Designing a minibinder against a DUF7768 domain

A tryptophan sits on a helix of the target, a DUF7768 domain-containing protein from Actinomycetes, with a lysine next to it and nonpolar residues a turn away on either side. A 63-residue minibinder is modelled against this patch. All structures and binding outcomes here are computed, not measured in a laboratory.

Target sequence: MKTRKPQWFEPDIQARLDATERARVVYICSPYSGDTRRNTHLASCYARHALEEGYTPIASHLLLPQFMDEETEREKALTQATILLSLCDEIWIFGHLTEGMVAEWKAALALGIEVRTFATFNTVAPDGHEIVGIQETTPPANGFVPCEGCEECQGGEAK

Starting binder: PSFEASLERLVEEYGVEESKPDDYEPDIDALEELFPSYSLLFESAKEDGPEMMKRVINYFLFN

Here is the predicted structure of the unmutated complex.
């Protein structure tokens, strides 16, 4: 009678299988419509950020366009994105809200999926490529929207 | 008003203490005033109805 998993894999394979028990899978929620080329690049930056933080990212905007046409298959693409979201532990919301992102945020709330929000700052590296600054925001806990560190926002009232 | 003053008003109106009565009904319009960058979410929740409004409000107050 077996009381534990059989040890029939090489040690490096077994280590990768064990990692699945601790994995946190995060859904990357970001703009897509409009400048889809730039938004695809930004989505890859956001997914990379999650990976570097030790999470496993799922970015529907990097996956679904490989085999779907969002315009002619919009409802089907929305359904697939929602199914992908349902497999995640968290949703990470990057940048300015769009109607599509609001729909995914509401879906996450209905599914009981943890929501985290991130401000983004776009800049240009010395070699000319775009760099994305990313900072997690905590609007529910503190209600503070990140500002550029000005003392007026922290010390003054508008009155 | 300043961000900090708006936060203090929200705490005073919706929940200074963790054990709020079950019949407490926060005002989503007050949340929208405090967090205008999330206005699209708040307006969308209002269109969906009371259950989604409650989920959105609870996220901003307690998460």
């Amino acid at each position: 009678m077996k009381t534990r998993k059989p040890q029939w894999f090489e040690p490096d394979i077994q280590a990768r299988l064990d990692a699945t028990e601790r994995a946190r899978v995060v859904y990357i929620c970001s703009p897509y419509s409009g400048d889809t080329r730039r938004n695809t690049h930004l989505a890859s930056c956001y997914a990379r950020h999650a990976l570097e933080e030790g999470y496993t990212p799922i970015a529907s905007h990097l996956l679904l366009p490989q085999f779907m046409d969002e315009e002619t298959e919009r409802e089907k693409a929305l359904t697939q994105a929602t199914i992908l979201l349902s497999l995640c532990d968290e949703i990470w919301i990057f940048g300015h809200l769009t109607e599509g992102m609001v729909a995914e945020w509401k879906a996450a709330l209905a599914l009981g999926i943890e929501v985290r929000t991130f401000a983004t700052f776009n800049t240009v590296a010395p070699d000319g490529h775009e760099i994305v600054g990313i900072q997690e925001t905590t609007p529910p806990a503190n209600g503070f929207v990140p500002c550029e560190g000005c003392e007026e926002c922290q010390g003054g009232e508008a009155k | 008003p300043s961000f900090e003053a708006s936060l203090e008003r929200l705490v005073e109106e919706y929940g200074v203490e963790e054990s709020k009565p079950d019949d407490y009904e926060p005002d989503i319009d007050a949340l929208e005033e405090l967090f205008p960058s999330y206005s699209l979410l708040f307006e969308s929740a209002k269109e969906d109805g009371p259950e989604m409004m409650k989920r959105v409000i609870n996220y901003f107050l307690f998460n």

The tryptophan is target W105, its neighbours are V102, K106 and L109, and the binder faces them with helices 3 and 4. Each variant is compared with the baseline, the best design so far, beginning with the starting binder.

Binder L41, in helix 3, rests against target V102 and W105. Could L41V weaken the interaction?

Prediction: Yes, it likely weakens it greatly. The binder no longer has a reliable placement. Valine is still nonpolar but is a carbon shorter, so it may fail to span the two target side chains.

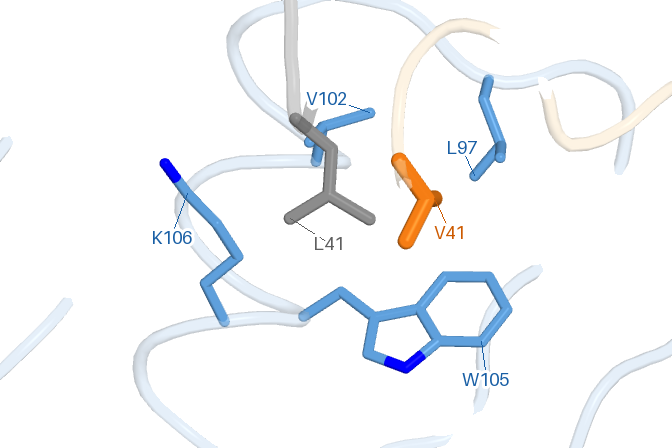
L41V near target V102, W105 and K106, with the old side chain gray, the new one orange and target residues blue. Here and below, any dashes link polar atoms that lie close in one sampled model; the description keeps to bonds found in a majority of the models.

Binder Y59, in helix 4, touches target W105, L109 and V115 and hydrogen-bonds to the V115 backbone. Gain, loss or no change from Y59E?

Prediction: A large loss, with no convincing bound arrangement. Glutamate removes the ring and probably puts a charge where nonpolar neighbours cannot compensate for the water it sheds.

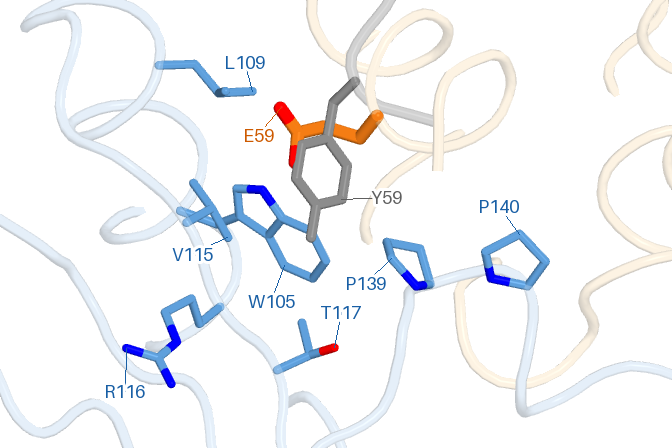
Y59E with target W105, L109 and V115.

L41K puts a long, charged side chain where leucine meets target V102 and W105. What is the consequence for target engagement?

Prediction: Probably much weaker engagement. The modelled complex becomes uncertain. Lysine has ample reach, which suggests that this position needs nonpolar character as well as length.

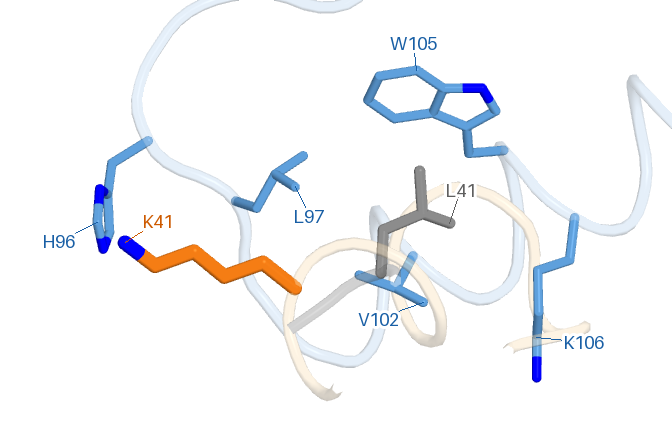
L41K with target L97, V102 and W105.

Y59R replaces the ring lying against target W105, L109 and V115 with a positively charged group. How would you characterise its impact on the bound state?

Prediction: The bound state is strongly destabilised, and no trustworthy pose emerges. Since both charges fare badly, this patch seems to prefer an uncharged partner.

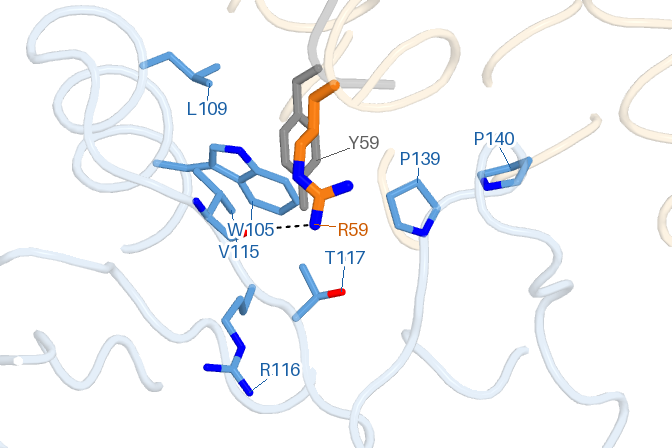
Y59R with target W105, L109 and V115.

Y59W offers those same target residues a larger ring system in place of tyrosine. How does this variant bind compared with the baseline?

Prediction: It binds about as the baseline does, and tyrosine stays. In a shifted pose, tryptophan keeps target W105, V115 and the backbone hydrogen bond, and trades L109 for T117 and P139. Binder M52 gains target L109, while binder F60 loses target W105. These changes plausibly cancel.

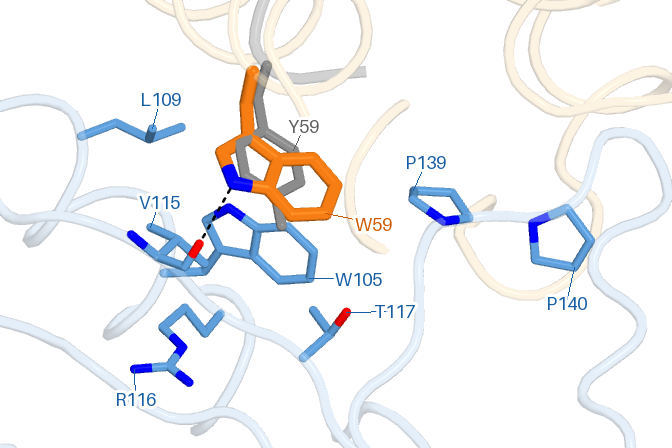
Y59W with target W105, V115, T117 and P139.

Y59M swaps the tyrosine, with its ring on target W105 and its bond to V115, for a flexible nonpolar chain. Is binding up, down or flat?

Prediction: Down. Methionine still touches target W105, L109 and V115, and binder M52 picks up L109, but the hydrogen bond goes. Losing both that bond and the rigid aromatic face may explain the decline.

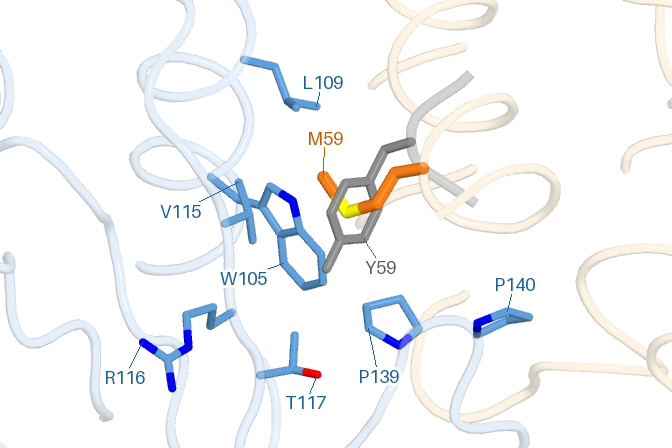
Y59M with target W105, L109 and V115.

Binder M52, in helix 4, lies against target K106. Could M52W weaken the interaction?

Prediction: Yes, it likely weakens it severely, leaving the binder's position in doubt. Methionine can bend around a lysine's hydrocarbon stem, whereas a bulky, rigid indole may not fit.

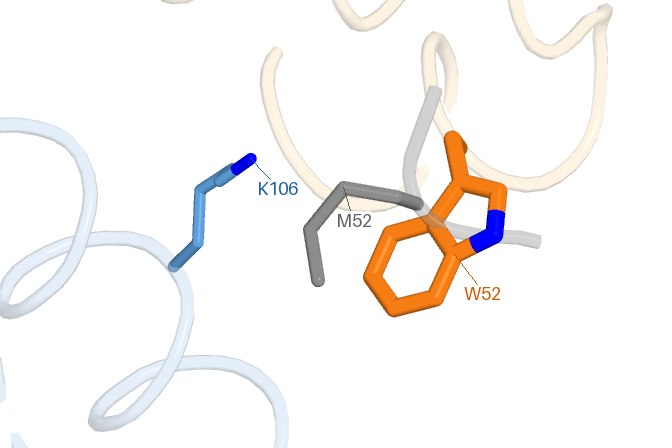
M52W with target K106.

L41I keeps the size of the leucine that contacts target V102 and W105 but moves its branch point. Gain, loss or no change?

Prediction: Loss. Isoleucine retains both contacts and adds target L97, yet binder Y59 loses its hydrogen bond to target V115. Branching next to the backbone, a feature shared with valine, may alter how the helix sits. An added contact need not mean a better fit.

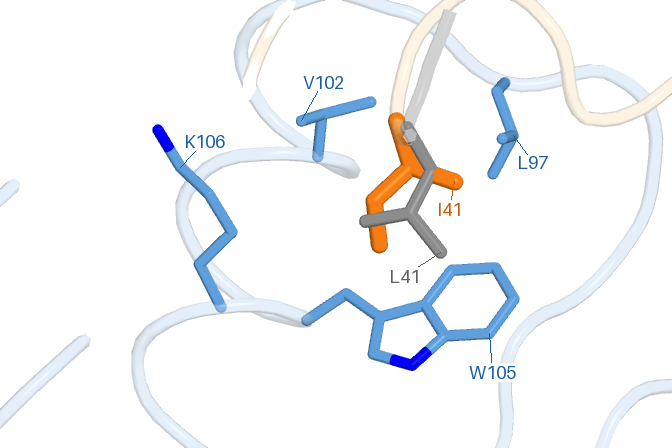
L41I with target L97, V102 and W105.

Y59F removes only the hydroxyl from the tyrosine that touches target W105 and L109 and bonds to the V115 backbone. What do you expect for target engagement?

Prediction: Probably stronger engagement, and Y59F enters the baseline. The pose shifts: the ring keeps target W105 and V115, gives up L109 and the hydrogen bond, and reaches T117, T138 and P140. Binder L34 forms a backbone hydrogen bond with target G143, and binder F35 meets target A141 and N142. The ring apparently matters more than the hydroxyl, and may settle better without it.

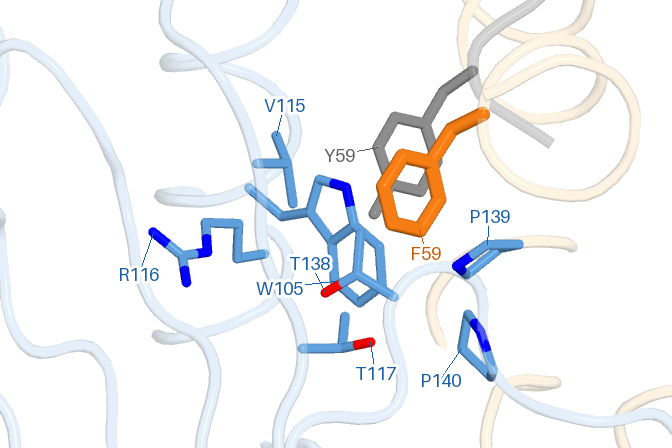
Y59F with target W105, V115, T117, T138 and P140.

Binder F59 now lies among target W105, V115, T117, T138 and P140. What does F59K do to the bound state?

Prediction: The bound state is greatly destabilised, with no dependable pose. As with glutamate and arginine, the likely cost is exchanging an aromatic surface for a partly buried charge.

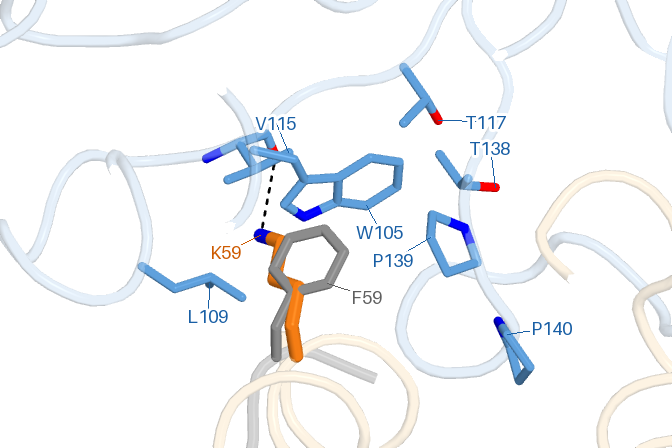
F59K with target W105, V115, T117 and P140.

Binder S44, in helix 3, touches target K106 and hydrogen-bonds to it. How does the S44D variant bind relative to the baseline?

Prediction: It binds far more weakly, and its placement is unresolved. Aspartate could in principle pair with lysine, but binder D48 already does so. A second carboxylate one turn away may repel the first or crowd a space suited to serine.

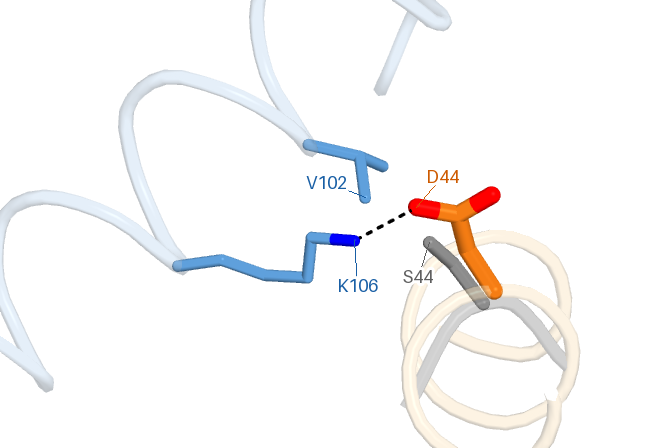
S44D with target V102 and K106.

F59V puts a small nonpolar residue in place of the ring that bridges target W105, V115 and the loop around T138. Is binding up, down or flat?

Prediction: Sharply down, without a credible docking arrangement. Being hydrophobic seems insufficient here, as valine probably leaves much of the ring's space empty.

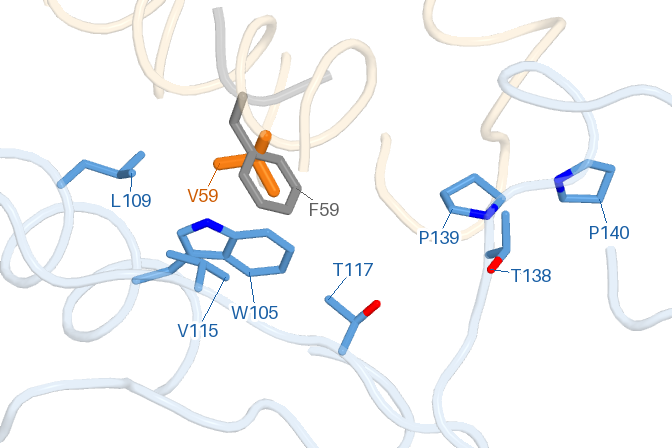
F59V with target W105, V115 and T138.

In the current baseline, binder M52 contacts both target K106 and L109. Could M52V weaken the interaction?

Prediction: Yes, likely by a wide margin, and the binder finds no clear seat. Valine may be too short where tryptophan is too bulky, pointing to a need for slender reach.

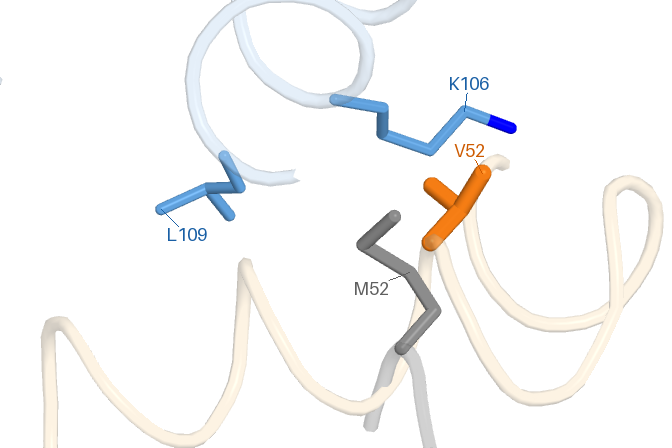
M52V with target K106 and L109.

Binder S37 sits in a loop and only grazes target L97. Gain, loss or no change from S37E?

Prediction: Gain, so S37E joins Y59F in the baseline. Glutamate also makes only glancing contact with L97, but the pose moves. Binder L7 meets target F144, binder L40 meets target L97, and binder N63 hydrogen-bonds to the backbone of target P139. The recently gained contacts of binder L34 and F35 disappear. The glutamate's own contacts do not explain the improvement, which may be indirect.

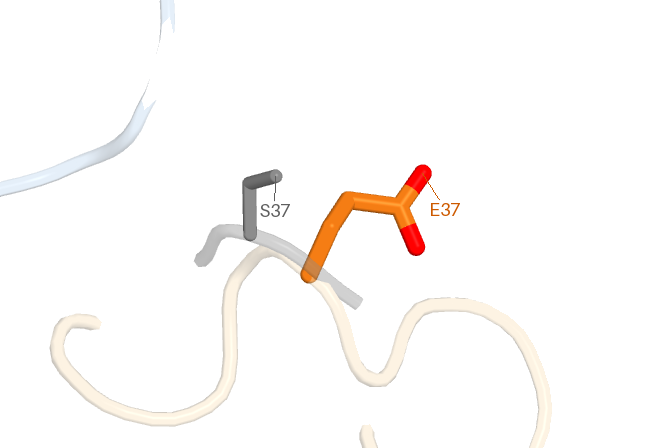
S37E, with no target residue near enough to draw.

Binder D23 lies in a loop and has no lasting contact with the target. What follows for target engagement from D23S?

Prediction: Probably no change in engagement, and the mutation is not kept. Serine finds no steady partner either, so the interface presumably depends little on this side chain.

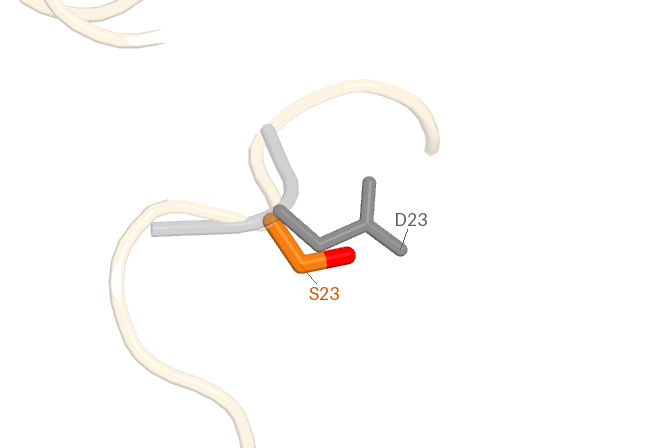
D23S, with no target residue close enough to show.

Binder R55, in helix 4, lies across target L109 and A110 and hydrogen-bonds to the L109 backbone. How would you characterise the bound state after R55Q?

Prediction: It is heavily destabilised. Glutamine still touches L109 but loses A110 and the hydrogen bond, and binder L7 parts from target F144. Arginine's length and hydrogen-bond donors probably let it reach a backbone carbonyl near the end of the target helix.

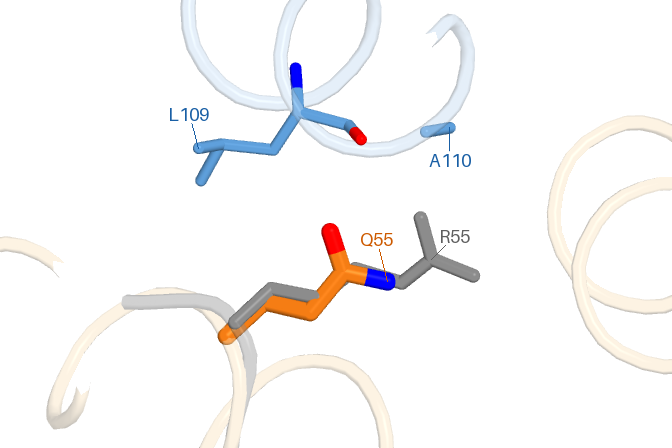
R55Q with target L109 and A110.

Binder L61, in helix 4, just brushes target G143 and F144. How does the L61W variant compare with the baseline?

Prediction: It binds more weakly. Tryptophan reaches target P146, and the pose shifts. Making room for the larger ring may disturb the fit elsewhere, though the contacts show no clear cause.

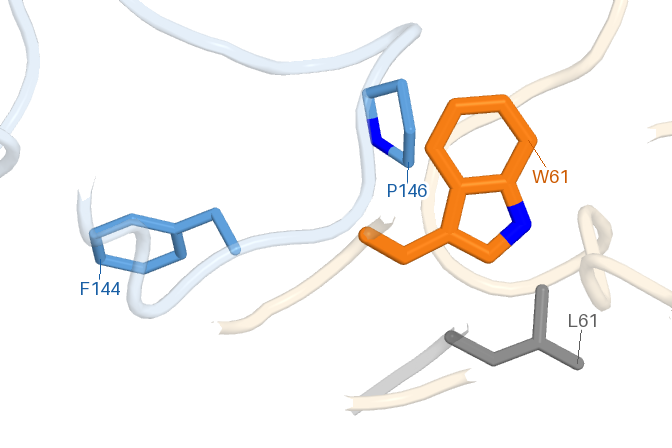
L61W with target F144 and P146.

Binder E8, in helix 1, leans on target P146. Is binding up, down or flat after E8A?

Prediction: Flat, and the baseline keeps glutamate. Alanine makes no persistent target contact, suggesting that this touch at the rim contributes little.

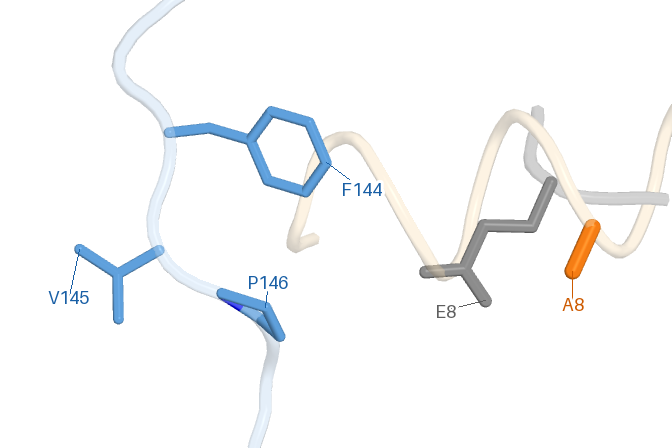
E8A with target F144, V145 and P146.

Binder D48, in helix 3, sits against target K106 and forms a salt bridge with it. Could D48S weaken the interaction?

Prediction: Yes, it likely weakens it drastically, and no well-defined complex remains. Short, neutral serine cannot replace the charge pairing, which may be what holds the lysine in place among its binder neighbours.

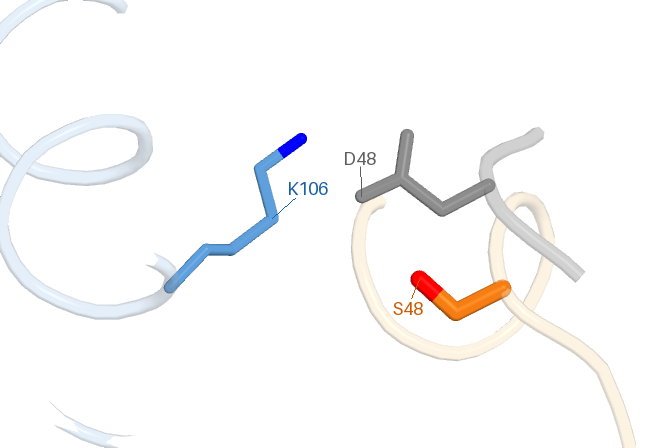
D48S with target K106.

The best design overall is Y59F+S37E. It has a confidently modelled interface and is predicted to bind far better than the starting binder.

Final binder: PSFEASLERLVEEYGVEESKPDDYEPDIDALEELFPEYSLLFESAKEDGPEMMKRVINFFLFN

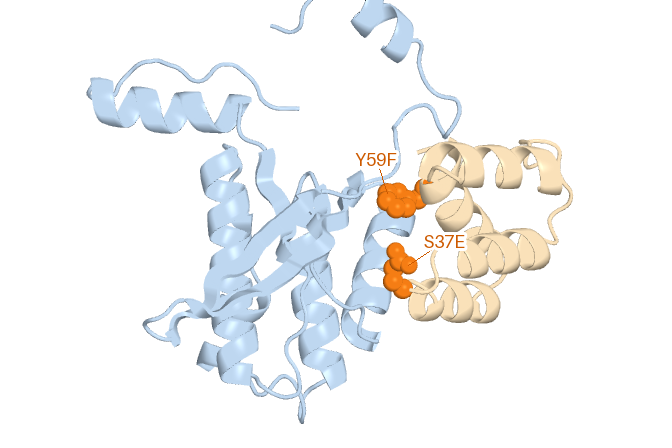
The whole final complex, with the target pale blue, the binder pale orange and the changed side chains, E37 and F59, as orange spheres.

Against this target, the predictions favor a closely fitted nonpolar cover for W105. Binder position 41 does best with leucine against target V102 and W105, and even isoleucine falls short. Binder position 59 prefers an aromatic ring beside target W105 and V115, with phenylalanine ahead of tyrosine and tryptophan. Binder Y38 and F60 complete the cover, though neither is tested by mutation.

Around target K106, the predictions favor a small hydrogen-bonding serine at binder position 44, a negatively charged aspartate at 48 and a flexible methionine at 52, with arginine at 55 reaching the backbone of target L109. Glutamate is favored over serine at binder position 37 for unclear reasons, while positions 8 and 23 tolerate the mutations tried. The predictions argue against charge or short branched side chains at 41 and 59, valine at 52, tryptophan at 52 or 61, a second acid at 44, and giving up the salt bridge at 48 or the arginine at 55.